The target is the addiction module toxin of the HicA family.

Target sequence: MRLPRDVNGEEAVRALLRLGFSDLRQTGSHRIMRKEGRTVVVPMHRPIKPGTLKGLIEQSGVSLDDFLREL

Starting antibody Fv, with heavy (H:) and light (L:) chains each numbered sequentially: VH: EVQLVQSGAEVKKPGASVKVSCKASGYTFTLDNIHWVRQAPGQGLEWIGGISPYYDSPIYRRKFQGRVTMTADTSTSTVYMELSSLRSEDTAVYYCARFHGFAFDYWGQGTLVTVSS VL: DVQVTQSPSSLSASVGDRVTITCRSSQSVEEILGKTLLSWYLHKPGKAPQLLIYEASNRASGVPDRFSGSGSGTDFTLTISSLQPEDFATYYCMQDEGDNTTFGQGTKVEIK

This is the structural model for those sequences.
Amino acid sequence: MRLPRDVNGEEAVRALLRLGFSDLRQTGSHRIMRKEGRTVVVPMHRPIKPGTLKGLIEQSGVSLDDFLREL
Amino acid sequence: EVQLVQSGAEVKKPGASVKVSCKASGYTFTLDNIHWVRQAPGQGLEWIGGISPYYDSPIYRRKFQGRVTMTADTSTSTVYMELSSLRSEDTAVYYCARFHGFAFDYWGQGTLVTVSS
Amino acid sequence: DVQVTQSPSSLSASVGDRVTITCRSSQSVEEILGKTLLSWYLHKPGKAPQLLIYEASNRASGVPDRFSGSGSGTDFTLTISSLQPEDFATYYCMQDEGDNTTFGQGTKVEIK
Repeated sequence: MRLPRDVNGEEAVRALLRLGFSDLRQTGSHRIMRKEGRTVVVPMHRPIKPGTLKGLIEQSGVSLDDFLREL
Repeated sequence: EVQLVQSGAEVKKPGASVKVSCKASGYTFTLDNIHWVRQAPGQGLEWIGGISPYYDSPIYRRKFQGRVTMTADTSTSTVYMELSSLRSEDTAVYYCARFHGFAFDYWGQGTLVTVSS
Repeated sequence: DVQVTQSPSSLSASVGDRVTITCRSSQSVEEILGKTLLSWYLHKPGKAPQLLIYEASNRASGVPDRFSGSGSGTDFTLTISSLQPEDFATYYCMQDEGDNTTFGQGTKVEIK
């Protein structure tokens, strides 16, 4: 499976919300998402760099397939 | 300047519901989350939950799950907290607060909710 | 779930005294983007709580220099270097885990 190239920070947050993460705060440039002791830092870029997107999906503990399904 | 203005005091009977409003101004409403904290007489501060206004996405402390609902109205920059099945121990001052920079930097004036027979 | 315990629960002090309040978390307080998610609040009856310290050691805007925060991991301290009449209040520490925010039980600072 290939990482998508045009995922915005807002879309990543929405996908993680659908996967059961919470969004209780934002800095000016990041949203801090949490589920069951896992914390994922989402940079609010348009788009997120592919390497950074890979890293945050790995932090989340969800599969790439599950993440892509919720975009 | 940031302001959070809450609705007025409420008196309720056990079993009823209460809905408290928190109107935000002085910042971009959708960028920061609003949380609710209460203080019962003689007690410390207790976190109830919070909401992300942009996503209309609330999270509740487990103790309140099933009795609390938080919503946001971006057109009026207002957050609502509704607490149902009220008990006497829900008597408290309820505060809304803005979460910014990893802390609650601005607080509403508080809303006294009294639950009595 | 994280437990947060303050010490002492109350104290009596005179104007000019140095006051130290501790906050202990049952787990290491979360660090995000190099920031420790521990804050301190002042609360007086009839008023909204007021932020004093964020990120363990940073003073909020308008907070006098006599207030300082320190600590890391599980142990944190709020210090008031020279107590003033307006400082008699209840103080709370707070840790934030994103989906579970916990206040300490509070420390009441009273005039001797």

All structures and binding effects described here are computed predictions, not measurements.

The first design carries H:N33Y in CDR-H1, where the asparagine hydrogen-bonds to the backbone of target D23 and L24. With the edit in place, the predicted complex is about as tight as before. The tyrosine lies along target D23 to Q26 and hydrogen-bonds to D23, R31 and the R25 backbone, which may only compensate for the lost bonds. The starting design remains the incumbent.

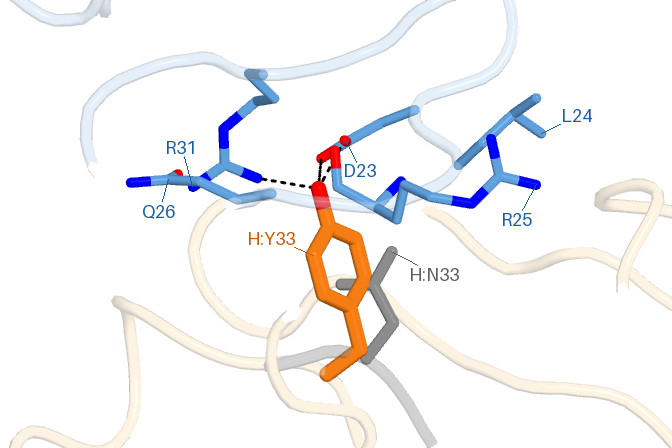
H:N33Y, with the old side chain in gray, the new one in orange, and target D23, L24, R25, Q26 and R31 in blue. Throughout, dashed lines are the polar contacts of just the one model drawn; some don't hold up in repeat predictions, and the text doesn't count them.

H:L31T replaces a CDR-H1 leucine that grazes target Q26 and R31. Predicted affinity turns out essentially unchanged. The threonine makes a backbone hydrogen bond with target Q26, apparently for little net gain, and is not kept.

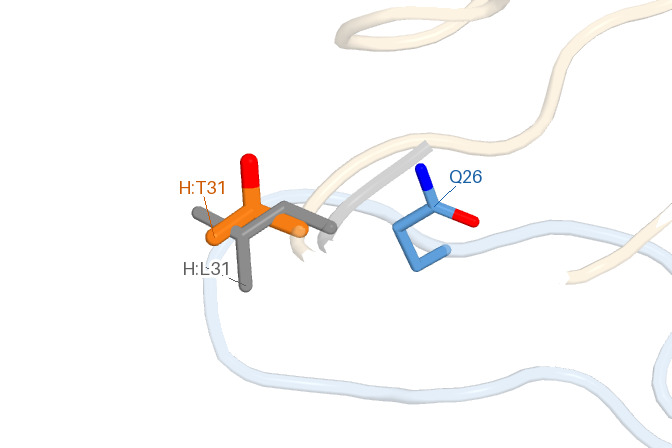
H:L31T beside target Q26.

L:D99R reverses the charge of a CDR-L3 aspartate that forms a salt bridge with target R34. The change seems to hurt predicted binding badly. No reliable pose emerges, but repulsion between the two arginines is a likely cause.

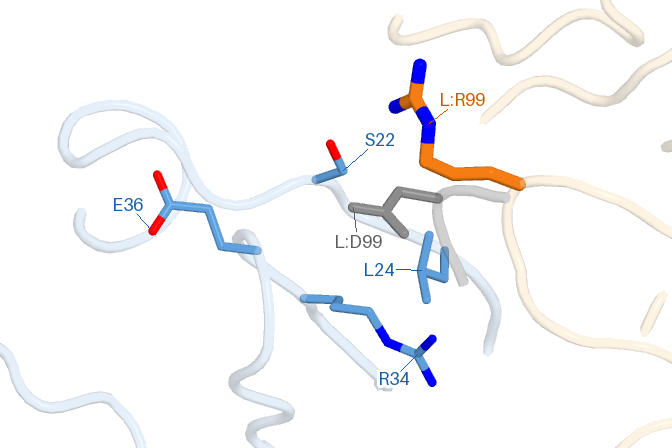
L:D99R with target S22, L24, R34 and E36.

L:L33G removes a CDR-L1 side chain that rests against target H30. In the model, this edit strongly disfavors binding, and the pose becomes uncertain. Glycine probably both gives up nonpolar contact and loosens the loop.

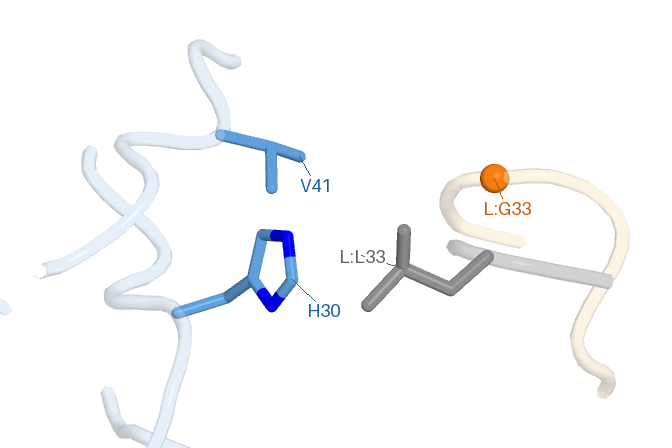
L:L33G with target H30 and V41.

H:I59M alters a CDR-H2 isoleucine that sits against target S22 and L24. The variant shows poorer predicted binding. Its contacts cannot be assigned with confidence, though a compact, branched side chain may fit this strand better than a long, flexible one.

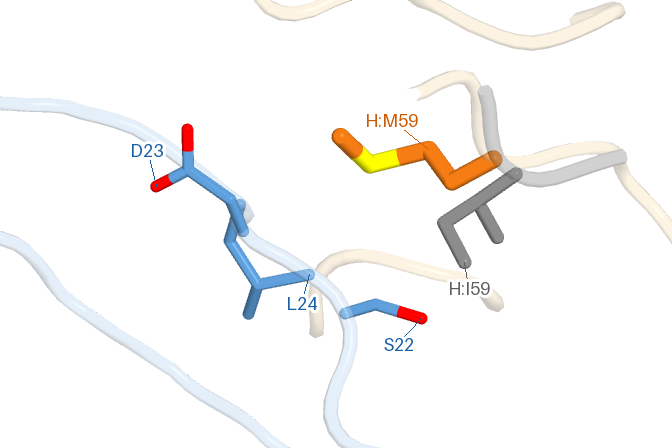
H:I59M beside target S22, D23 and L24.

H:Y55H changes a CDR-H2 tyrosine that lies on target helix residues V13, R14 and L17 and on strand residue R31. When histidine is introduced, the modelled complex is far weaker and has no dependable pose. The smaller, more polar ring probably cannot cover the same nonpolar surface.

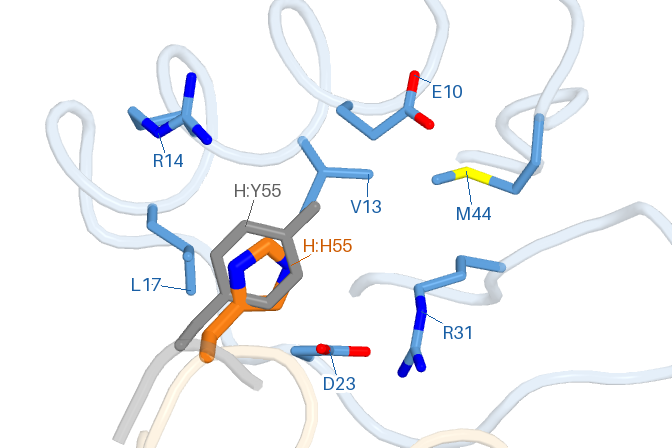
H:Y55H among target E10, V13, R14, L17, D23, R31 and M44.

H:Y54R edits the neighboring tyrosine, which only brushes E10 and R14 on the target helix. Computed affinity turns out much higher. The arginine forms a salt bridge with target E10, while H:Y55 gains a hydrogen bond to E10 and packing against E10 and D23. L:L33 loses its contact with target H30. The charge pair and a better-seated H:Y55 plausibly account for the gain, and this design becomes the incumbent.

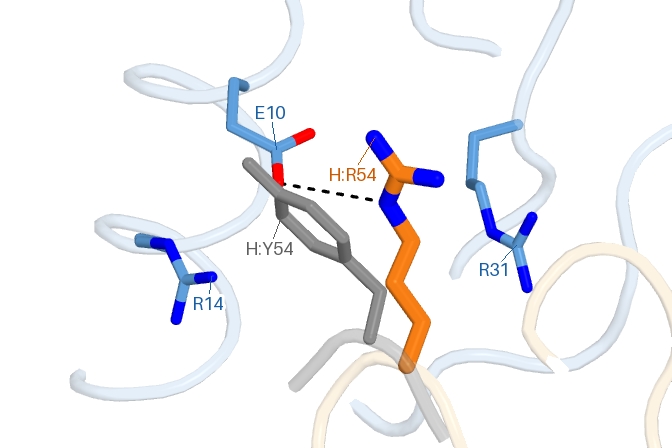
H:Y54R with target E10, R14 and R31.

On that background, H:Y55M replaces the tyrosine that now hydrogen-bonds to target E10 and contacts E10, V13, R14, L17, D23 and R31. The change appears to do severe harm to predicted binding, and the model cannot place the variant reliably. Since neither histidine nor methionine substitutes well, the site seems to need tyrosine's broad ring, and perhaps its hydroxyl.

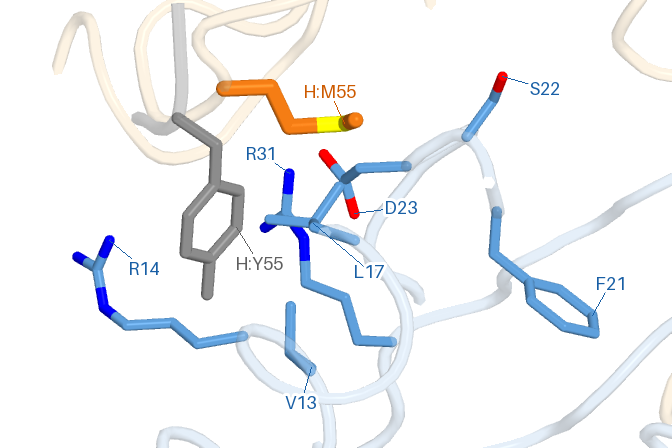
H:Y55M laid onto the incumbent's pose, with target V13, R14, L17, D23 and R31.

H:N33W returns to the asparagine that hydrogen-bonds to the backbone of target D23 and L24, and now also to R31. Tryptophan here is predicted to disfavor binding strongly. There is no trustworthy pose to inspect. Because tyrosine is tolerated, the likely trouble is that the indole is too bulky or cannot supply replacement hydrogen bonds.

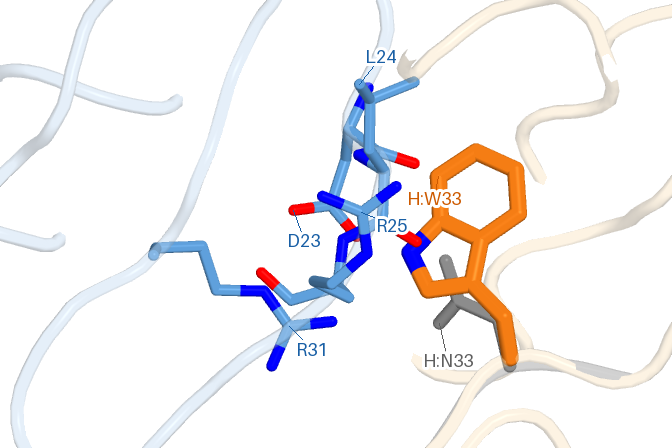
H:N33W laid onto the incumbent's pose, with target D23, L24, R25 and R31.

H:I59H replaces the isoleucine that, in the incumbent, leans on target S22. This variant shows weaker computed binding. The histidine contacts target L24 instead, a shift that explains little by itself. Taken with the methionine result, it suggests a preference for isoleucine's branched, nonpolar shape.

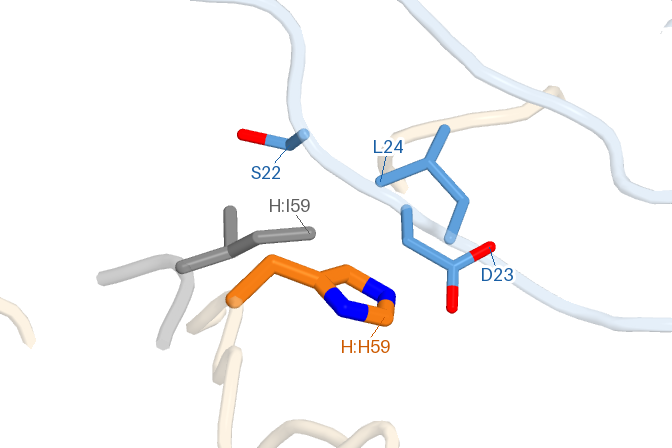
H:I59H beside target S22, D23 and L24.

H:F102N puts a small polar residue in CDR-H3, where phenylalanine packs against target R25 and T27. Once it is introduced, the predicted complex is tighter. The asparagine hardly reaches either residue, so the contacts do not explain the gain, although this polar patch may be costly to cover with a phenyl ring. The edit joins H:Y54R in the incumbent.

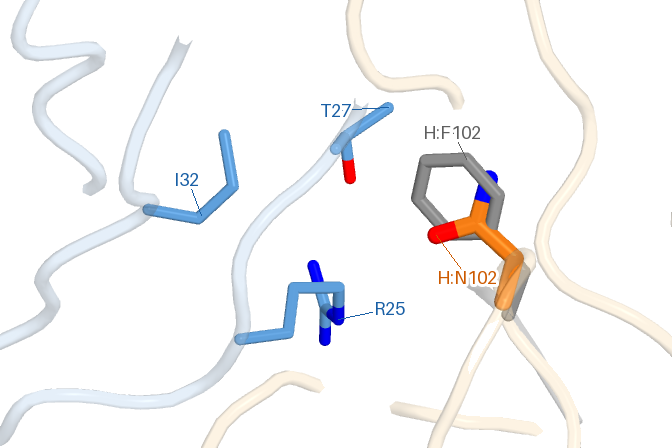
H:F102N with target R25, T27 and I32.

L:T101Y enlarges a CDR-L3 threonine that has no consistent contact with the target. Modelled affinity comes out higher. The tyrosine hydrogen-bonds to target R25, and so now do H:N102 and the backbone of L:G98, while H:I59 loses contact with target S22. The longer side chain seems to complete a polar network around the arginine, and the edit is carried forward.

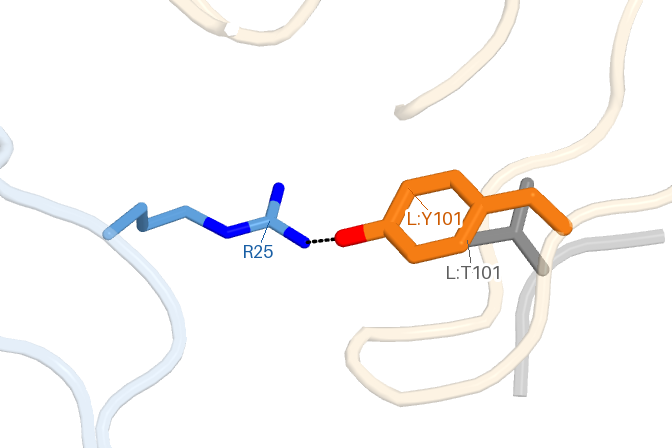
L:T101Y beside target R25.

L:I32V shortens a CDR-L1 isoleucine that packs against the target's own I32. The change seems to do little to predicted binding. Valine only skims target I32 and R34, and the backbone bond from L:G98 to target R25 disappears, suggesting that these small losses are affordable. The incumbent keeps its isoleucine.

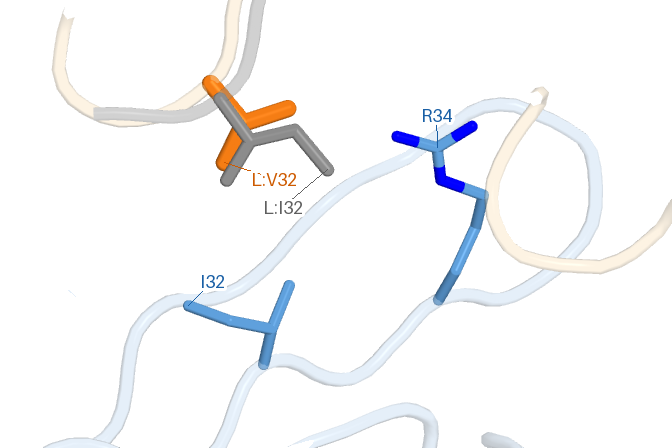
L:I32V with target I32 and R34.

L:D96K reverses the charge of a CDR-L3 aspartate that is salt-bridged to target R25. Lysine in this part of the site heavily disfavors computed binding and leaves the pose unresolved. It probably replaces an attraction to R25 with repulsion.

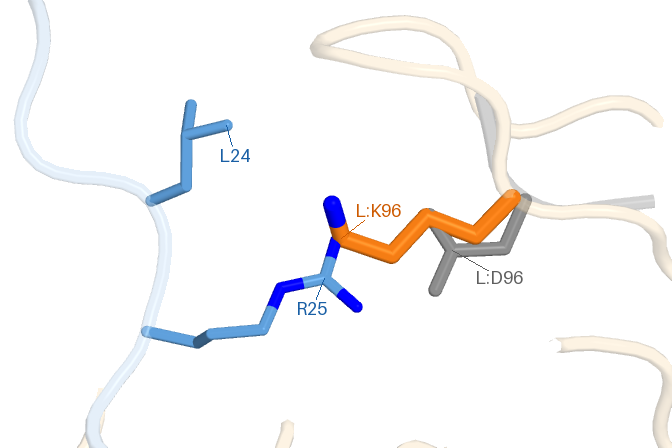
L:D96K laid onto the incumbent's pose, with target L24 and R25.

L:G98Q adds a side chain to the CDR-L3 glycine whose backbone hydrogen-bonds to target R25. The variant is expected to bind less well. Glutamine makes only glancing contact with target R34 and G37, and both the R25 bond and the backbone bond from L:E97 to target R34 are lost. H:N33 gains a hydrogen bond to target D23 and L:L33 regains target H30, apparently without making up the difference. Glycine may permit a loop shape that glutamine disturbs.

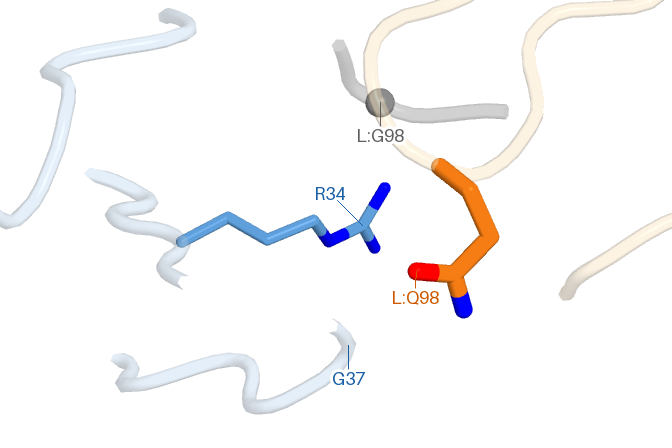
L:G98Q with target R34 and G37, the incumbent laid onto the variant's pose.

H:S57Y enlarges a CDR-H2 serine that lightly touches target L17 and D23. With tyrosine introduced, the modelled complex is weaker. The ring packs against target L17, S22 and D23 and hydrogen-bonds to S22, and H:S52 and H:Y55 gain contacts with target R31. However, H:N33 loses its bond to the target D23 backbone. The added bulk may shift the heavy-chain loops at a cost that the extra contacts do not repay.

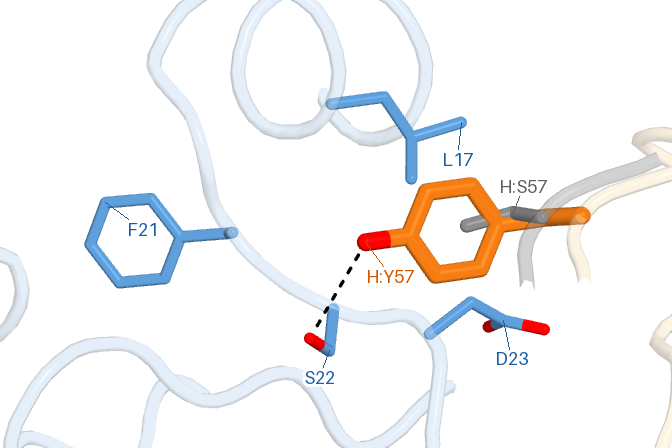
H:S57Y with target L17, F21, S22 and D23.

The best design overall is H:Y54R + H:F102N + L:T101Y. It is predicted to bind far better than the starting design, and its interface is modelled with confidence.

Final sequences: VH: EVQLVQSGAEVKKPGASVKVSCKASGYTFTLDNIHWVRQAPGQGLEWIGGISPRYDSPIYRRKFQGRVTMTADTSTSTVYMELSSLRSEDTAVYYCARFHGNAFDYWGQGTLVTVSS VL: DVQVTQSPSSLSASVGDRVTITCRSSQSVEEILGKTLLSWYLHKPGKAPQLLIYEASNRASGVPDRFSGSGSGTDFTLTISSLQPEDFATYYCMQDEGDNYTFGQGTKVEIK

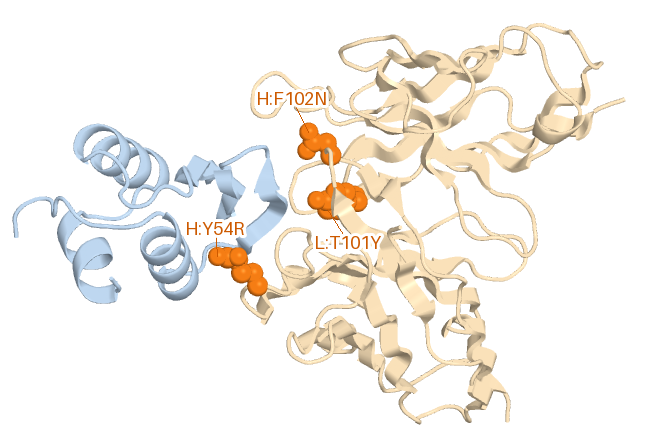
The whole final complex, with the target in pale blue, the binder in pale orange, and side chains that differ from the start as orange spheres.

The predictions favor a binder that complements this target's charged side chains. At the target helix, they favor arginine at H:54 to pair with E10, and tyrosine at H:55 to cover V13, R14 and L17. Around target R25, they favor the acidic L:D96, hydrogen bonds from L:Y101 and H:N102, and glycine at L:98, with H:F99 packing alongside. Near target R34 they favor acidic residues: L:E30 makes the salt bridge in the final model, and L:D99 makes one in the starting model.

Along the target strands, the preferred residues are isoleucine at H:59 against L24, leucine at L:33 against T27 and V41, and a hydrogen-bonding residue at H:33, where asparagine and tyrosine fare alike. Either isoleucine or valine serves at L:32.

The predictions argue against positive charge at L:96 or L:99, histidine or methionine at H:55 or H:59, and glycine at L:33. They also disfavor the bulk of tryptophan at H:33, glutamine at L:98 and tyrosine at H:57, even where it adds contacts.